The target is a helix-turn-helix domain-containing protein from Paenibacillaceae.

Target sequence: MSDRIYVKFYVDAVRSGLVADMGAERFQTLAVIASYMDANGRCFPSQETIAAALGIRRENANKRVKSLLAYKWRGRPVVTAERRRGRTEYTIDTEICFGMF

Starting binder sequence: GMSIAEILREALEKMPPAKVRLLERQFERAVKRGDTTPFADFLLGRSAGFLRAGGEPELAERLIEASDEELVEAFREYLASQ

The predicted pose of the binder on its target:
Amino acid sequence: MSDRIYVKFYVDAVRSGLVADMGAERFQTLAVIASYMDANGRCFPSQETIAAALGIRRENANKRVKSLLAYKWRGRPVVTAERRRGRTEYTIDTEICFGMF
Amino acid sequence: GMSIAEILREALEKMPPAKVRLLERQFERAVKRGDTTPFADFLLGRSAGFLRAGGEPELAERLIEASDEELVEAFREYLASQ
Repeated sequence: MSDRIYVKFYVDAVRSGLVADMGAERFQTLAVIASYMDANGRCFPSQETIAAALGIRRENANKRVKSLLAYKWRGRPVVTAERRRGRTEYTIDTEICFGMF
Repeated sequence: GMSIAEILREALEKMPPAKVRLLERQFERAVKRGDTTPFADFLLGRSAGFLRAGGEPELAERLIEASDEELVEAFREYLASQ
């Protein structure tokens, strides 16, 4: 088995124009969140974890996450969030940009 | 009911052994770096995912409610028991 942990990135995200439309900041933020997902696209990275992974302050990471959560591609969110007792659960749409094996 | 440590052990037993070994390596790296928060977040996502897939969504909810510190301590206890 591979010694690395990875997720799929669909080349069609590039070919369809999704990557260009969402922009660099949203794409980077999506990649960070997706790096924590399970097989169904669910994950729980804290705002502190996201900020550290992006190399920015927490308040700026919060703005980037809000922008990403508001984004829709062809009427569909690329990621959604639900508040759970002291955590945020993110659900990645695993069919449009990043997916699991 | 079950403790967080017992629930985490059940989640790890549902994982392929190779994935558990990857978690062990990630934990070692996190400890050496002095910051286990990203590891706790990753551990939670994977553990909850395997519990849900294995028909234990209520146990997954228990892990989601646990703190990062409880998750890291539970994983440390698991390693000590191997």

All structures and binding effects described here are computed predictions, not experimental findings.

## Candidate 1: R25N and E65Y

The binder's Arg25, in helix 2, forms a salt bridge with target Asp3, while its Glu65, in helix 4, rests against target Arg85. This candidate underperforms the starting design in silico. Tyr65 still meets Arg85, but the shorter, neutral Asn25 finds no lasting partner. The lost charge pair is a likely cost, though the two swaps cannot be separated.

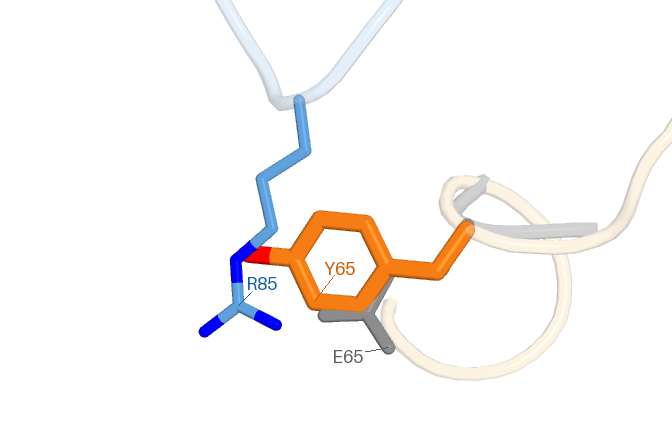
The E65Y swap beside target Arg85, with the old side chain in gray, the new one in orange and target residues in blue. The close-ups each come from a single predicted structure, whose polar contacts are dashed; the text counts only contacts that most of the models share.

## Candidate 2: A66W

Ala66, in a binder loop, hydrogen-bonds to target Arg87 through its backbone. With tryptophan there, the design underperforms in silico. The backbone bond survives and the large ring adds no contact, so the contacts do not explain the drop.

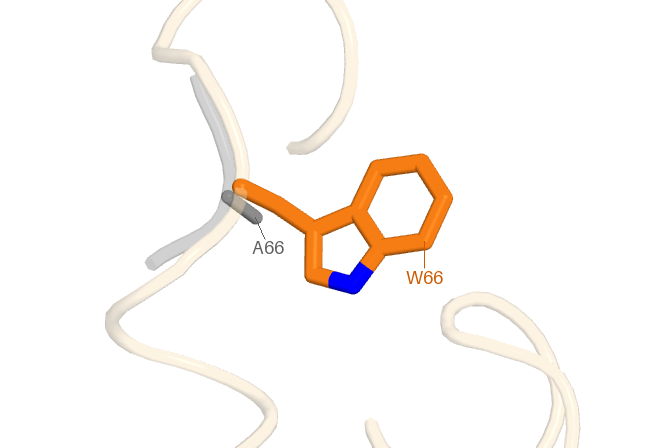
The A66W swap, with no target residue close enough to draw.

## Candidate 3: A18L and L44Y

The binder's Ala18, in helix 2, touches target Met1, and its Leu44, in helix 3, nestles against target Phe44 and Arg87. In silico, the pair underperforms the incumbent, still the starting design, by a wide margin. No reliable binding arrangement emerges. Tyrosine may be too bulky for the space leucine fills, although A18L could also contribute.

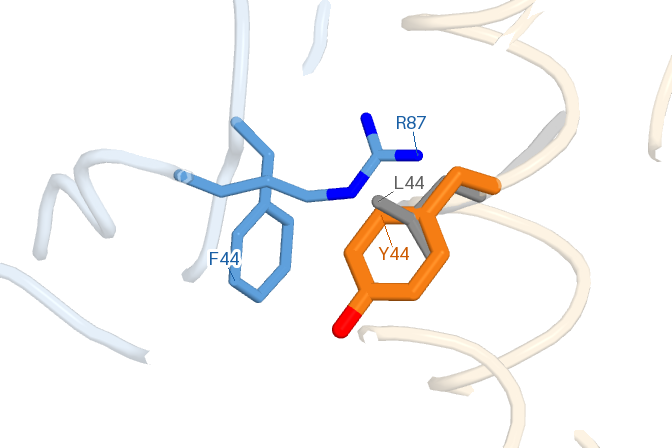
The L44Y swap with target Phe44 and Arg87.

## Candidate 4: T37E

Thr37, in binder helix 3, only grazes target Ser46 and Thr49. The candidate roughly ties the incumbent in silico and is not kept. Glu37 does reach Ser46 with a hydrogen bond, but at the edge of an interface such a bond may do little more than replace one to water.

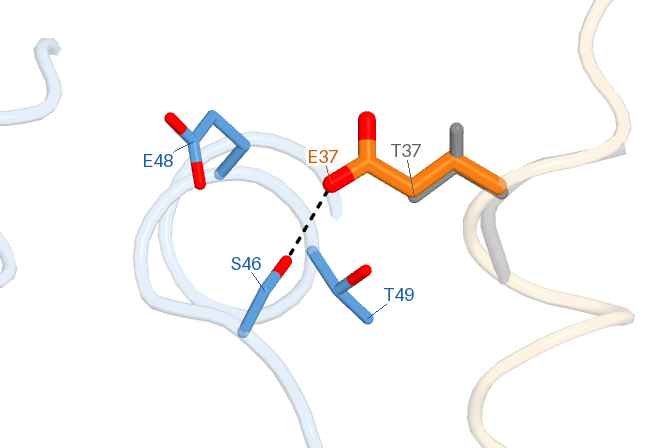
The T37E swap with target Ser46, Glu48 and Thr49.

## Candidate 5: F42W and R46D

Both swaps are in binder helix 3, where Phe42 lies against target Ile5 and Tyr36, and Arg46 brushes target Ile5, Met37 and Met100. The result underperforms badly in silico. The complex cannot be modelled with confidence. Tryptophan may overfill the phenylalanine's space, or aspartate may sit poorly among largely nonpolar neighbours.

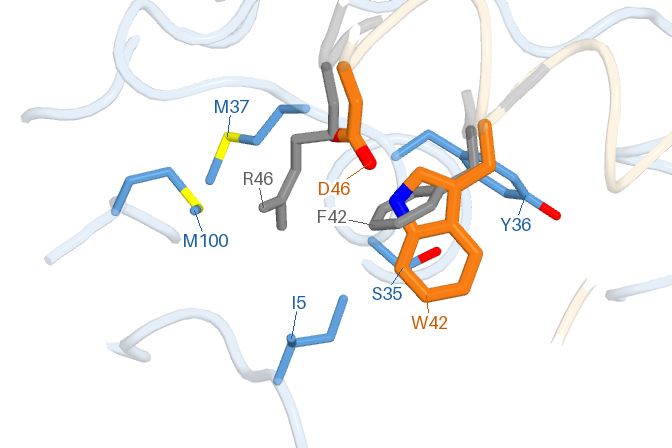
The F42W and R46D swaps with target Ile5, Ser35, Tyr36, Met37 and Met100.

## Candidate 6: R46Q and D68E

The binder's Arg46 has only those light contacts with target Ile5, Met37 and Met100, while its Asp68, in helix 5, forms a salt bridge with target Arg87. This candidate strongly outperforms the starting design in silico and becomes the incumbent, carrying both swaps forward.

Gln46 hydrogen-bonds to the backbone of target Tyr36 and Met37. Glu68 only skims Arg87, binder Asp41 loses its own salt bridge to that arginine, and binder Gln26 leaves target Ile5. A neutral amide is well suited to pairing with exposed backbone, so Gln46 plausibly outweighs these losses, but neither swap is tested alone.

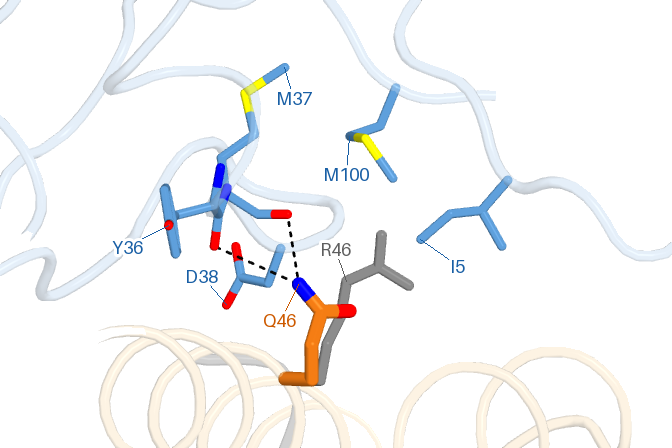
The R46Q swap with target Ile5, Tyr36, Met37, Asp38 and Met100.

## Candidate 7: L22Q and A66K

Leu22, in binder helix 2, leans on target Ile5, and binder Ala66 makes its backbone bond to target Arg87. In silico the candidate is about level with the incumbent, which stays. Gln22 contacts target Asp3 and Ile5 and hydrogen-bonds to the backbone of Arg4, while binder Gln26 returns to Ile5. Lys66 keeps the backbone bond. Either the added contacts are worth little, or lysine near a positive target residue offsets them.

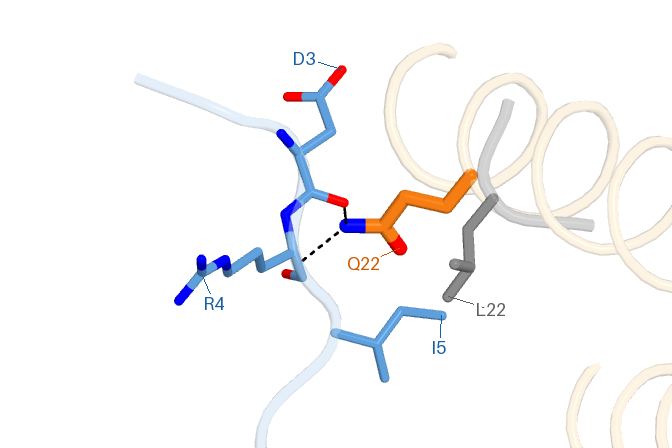
The L22Q swap with target Asp3, Arg4 and Ile5.

## Candidate 8: L44S and L63E

The binder's Leu44 sits against target Phe44 and Arg87, and its Leu63, in helix 4, has only marginal contact with Arg87. Together the swaps underperform heavily in silico. The binder has no dependable placement on the target. Serine would leave much of a hydrophobic contact unfilled, and a charge at position 63 might disturb the binder's own helix packing.

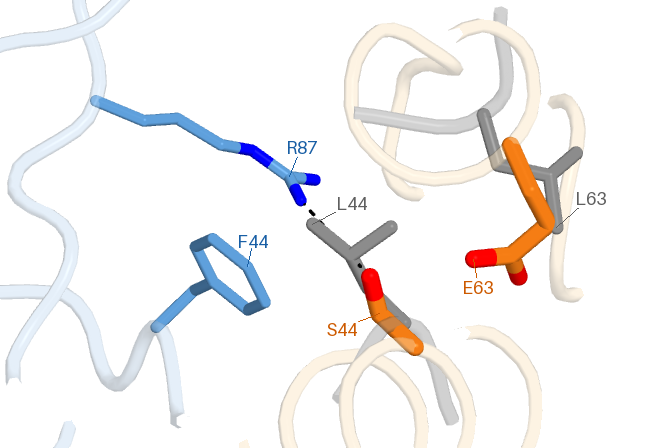
The L44S and L63E swaps with target Phe44 and Arg87.

## Candidate 9: L22H

Here the binder's Leu22, which touches target Ile5, changes on its own. Histidine outperforms leucine in silico, and this candidate takes over as the incumbent. His22 keeps the Ile5 contact, and neighbouring binder Arg21 now meets target Asp3. The ring may suit a spot between a hydrophobic and an acidic residue, offering both a flat face and polar edges. The gain belongs to this swap, though it may act partly through Arg21.

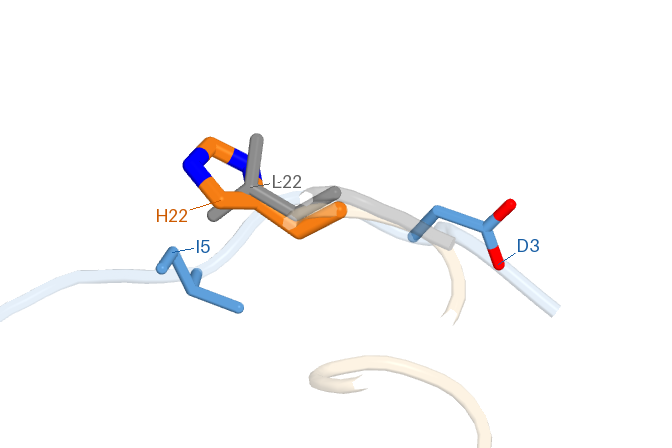
The L22H swap with target Asp3 and Ile5.

## Candidate 10: L44Y and S67D

Binder Leu44 contacts target Phe44 and Arg87, while Ser67, in a binder loop, just brushes Arg87. This combination underperforms the incumbent substantially in silico. Tyr44 touches and hydrogen-bonds to Arg87 but gives up Phe44, and Asp67 holds no stable contact. Binder Ile64 also loses target Arg84, while binder Lys19 picks up target Ile5. The new hydrogen bond seems a poor trade for hydrophobic packing, although S67D may share the blame.

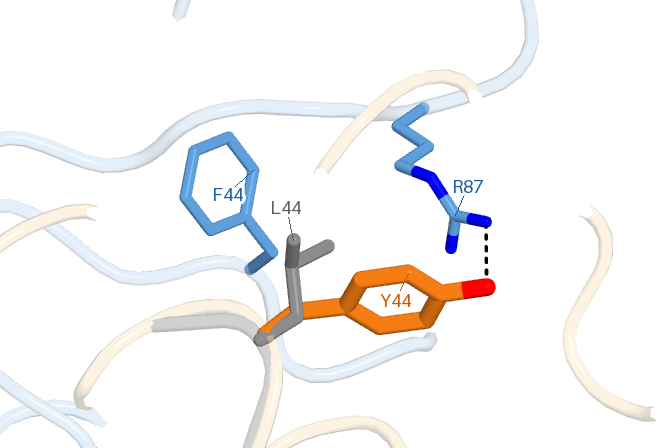
The L44Y swap with target Phe44 and Arg87.

## Candidate 11: Q46K and E68S

The binder's Gln46 bonds to the backbone of target Tyr36 and Met37, and its Glu68 lightly touches target Arg87. In silico, the candidate underperforms by a long way. Lys46 retains the bond to Met37 but not to Tyr36. Ser68 remains peripheral, and binder Asp41 regains its salt bridge with Arg87 without rescuing the design. This fits the idea that the amide at position 46 matters more than that bridge.

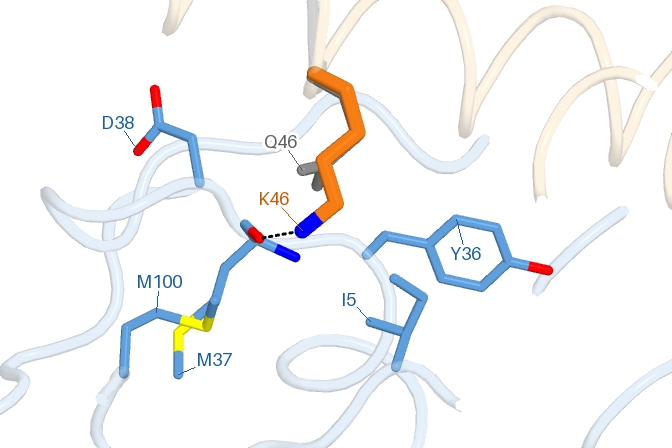
The Q46K swap with target Ile5, Tyr36, Met37, Asp38 and Met100.

## Candidate 12: D41N and L44M

Asp41, in binder helix 3, tucks against target Tyr36, Phe44 and Pro45, and hydrogen-bonds to Thr49 and to both the side chain and backbone of Ser46. Binder Leu44 adjoins target Phe44 and Arg87. The swaps sharply underperform in silico, leaving no trustworthy model of the complex. Both look conservative, but asparagine removes the charge and turns an acceptor into a donor, which could spoil the hydrogen-bond network. Methionine's extra flexibility may also cost something.

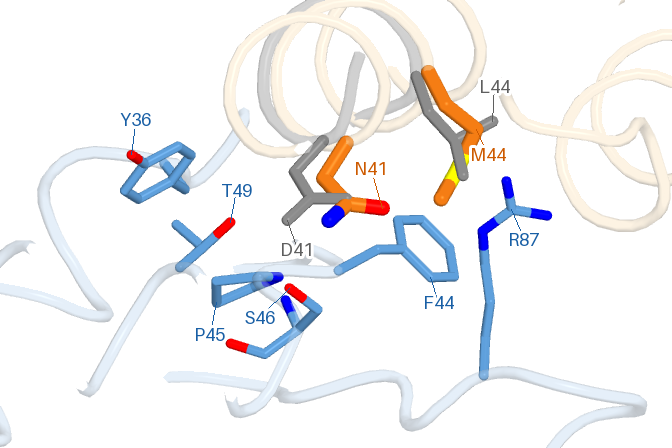
The D41N and L44M swaps, laid onto the earlier design's pose, with target Tyr36, Phe44, Pro45, Ser46, Thr49 and Arg87.

## Candidate 13: L63Y

The binder's Leu63 makes only glancing contact with target Arg87. Tyrosine underperforms it in silico. Tyr63 has no persistent target partner, and binder Asp41 loses contact with target Tyr36. The effect may be indirect, with the larger ring shifting how the binder's helices sit together.

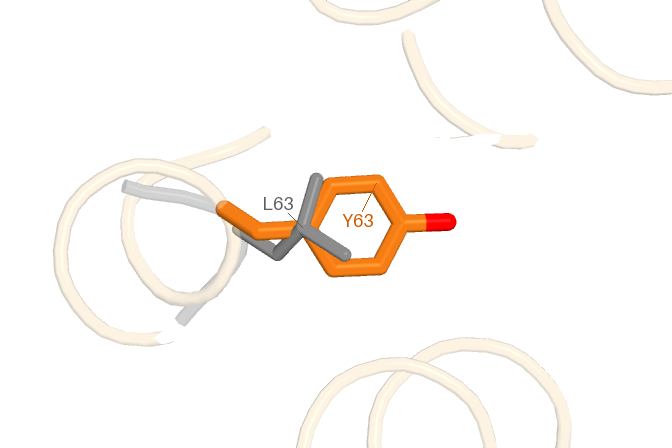
The L63Y swap, with no target residue near enough to draw.

## Candidate 14: G45N and Q46M

Gly45, in binder helix 3, makes faint contact with target Asp38 and Phe44, and binder Gln46 bonds to the backbone of target Tyr36 and Met37. The candidate underperforms severely in silico. Its position on the target is left uncertain. Methionine cannot reproduce the amide's hydrogen bonds, and asparagine adds bulk where the helix may need to approach closely.

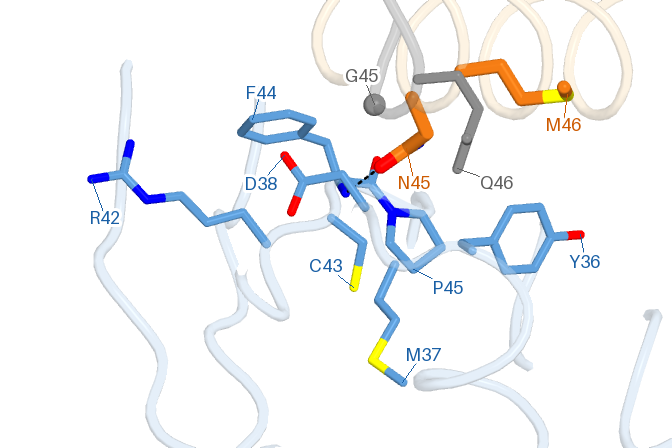
The G45N and Q46M swaps with target Tyr36, Met37, Asp38, Arg42, Cys43, Phe44 and Pro45.

## Candidate 15: A18L and G45D

In the incumbent, binder Ala18 grazes target Asp3, and binder Gly45 lies lightly against target Asp38 and Phe44. These swaps also underperform markedly in silico, and no convincing complex forms. Aspartate could crowd the surface and repel Asp38. However, A18L has now appeared in another large drop, so it cannot be assumed harmless.

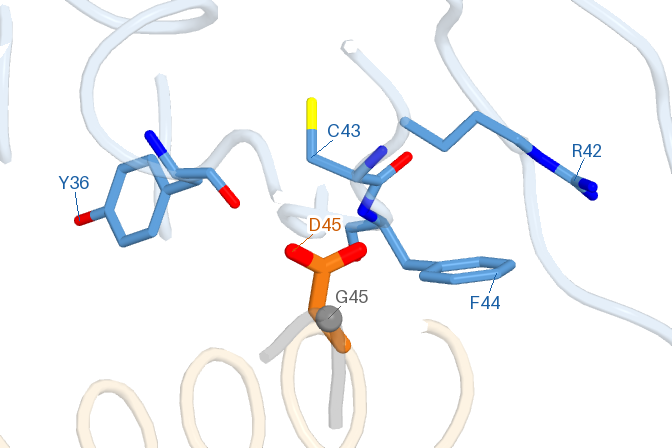
The G45D swap with target Tyr36, Arg42, Cys43 and Phe44.

## Candidate 16: A48T

Ala48, in binder helix 3, is in slight contact with target Phe44. Threonine performs about the same in silico, so the incumbent stands. Thr48 engages Phe44 no more than alanine does, suggesting room for a slightly larger side chain but little reward for it.

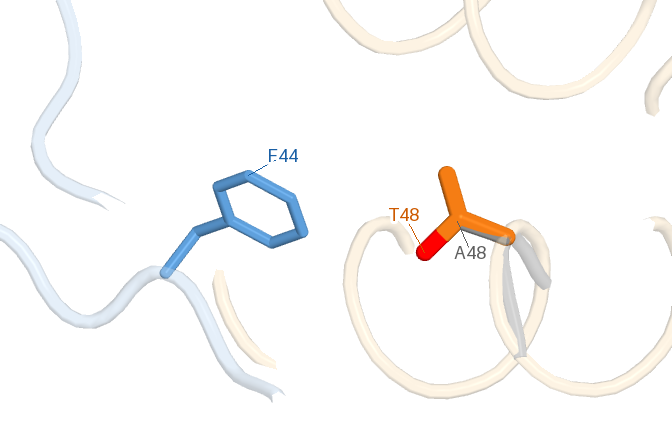
The A48T swap beside target Phe44.

## Candidate 17: G49Y

Gly49, also in binder helix 3, only just reaches target Asp38. With tyrosine in its place, the design greatly underperforms in silico. Tyr49 lies against target Asp38 and Ala39, but binder Asp41 and Gln46 both lose their contacts with target Tyr36. The ring probably props the helix away from its seat, adding peripheral contact at the expense of central ones.

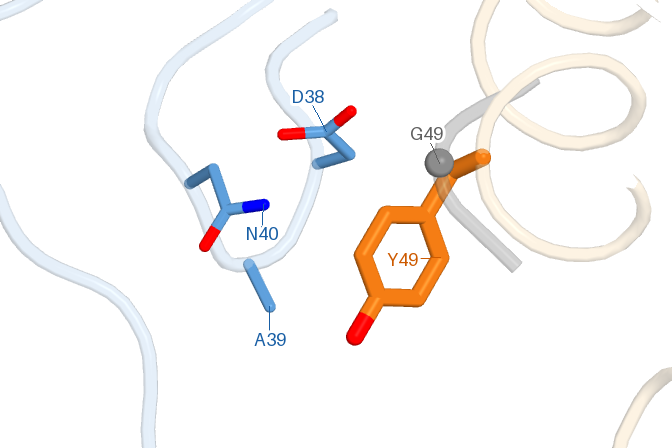
The G49Y swap with target Asp38, Ala39 and Asn40.

## Candidate 18: G45E and I64A

Binder Gly45 skims target Asp38 and Phe44. Ile64, in binder helix 4, presses against target Phe44 and Arg84 and hydrogen-bonds to Arg87 through its backbone. In silico the pair underperforms dramatically, with no settled binding mode. Glutamate may crowd position 45, as asparagine and aspartate might have, while alanine removes most of a hydrophobic side chain. Either could be responsible.

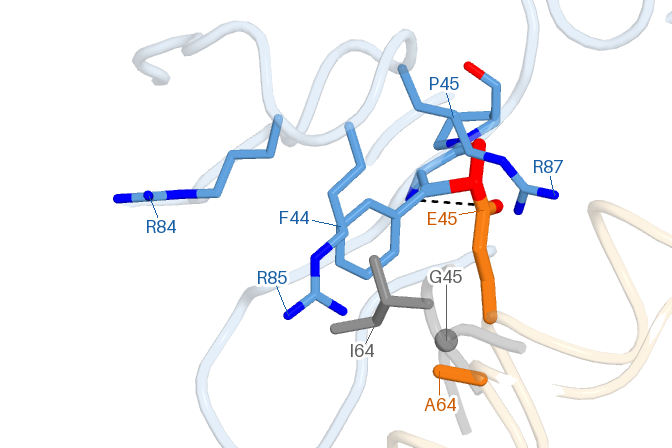
The I64A and G45E swaps with target Phe44, Pro45, Arg84, Arg85 and Arg87.

## The overall best design

Candidate 9 is the overall best, carrying L22H, R46Q and D68E. It far outperforms the starting design in silico, and its interface is predicted with confidence.

Final binder sequence: GMSIAEILREALEKMPPAKVRHLERQFERAVKRGDTTPFADFLLGQSAGFLRAGGEPELAERLIEASEEELVEAFREYLASQ

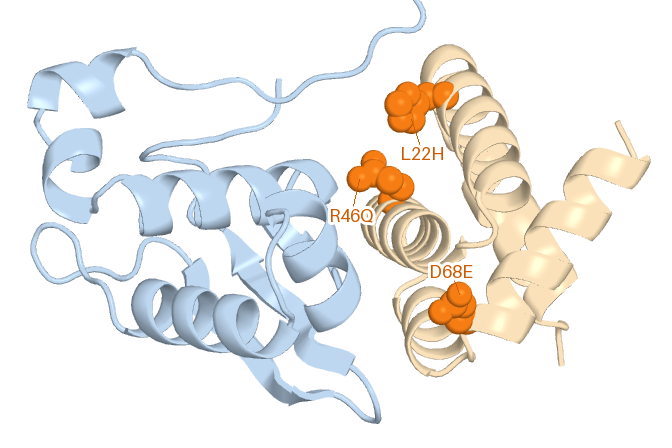
The whole final complex, with the target in pale blue, the binder in pale orange and the side chains that differ from the start as orange spheres.

## What this target wants

The predictions favor a closely seated binder helix 3. It needs an acceptor, Asp41, for target Ser46 and Thr49, an aromatic Phe42 against target Ile5 and Tyr36, and a neutral amide, Gln46, for the backbone of target Tyr36 and Met37. Aliphatic side chains at binder Leu44 and Ile64 cover target Phe44. Much of this evidence comes from paired swaps, so each position's individual weight is uncertain.

Around that centre, the models favor binder His22 against target Ile5, with binder Arg21 and Arg25 forming salt bridges to target Asp3. Binder Glu61 pairs with target Arg84, and binder Arg52 with target Glu89, despite lying near the like charges of target Arg42 and Arg84. Target Arg87 is held by the backbone at binder positions 64 and 66, and a salt bridge to it appears dispensable.

The predictions argue against added bulk at binder Gly45 and Gly49, large aromatics at positions 44, 63 and 66, and extra peripheral contacts that displace the central ones.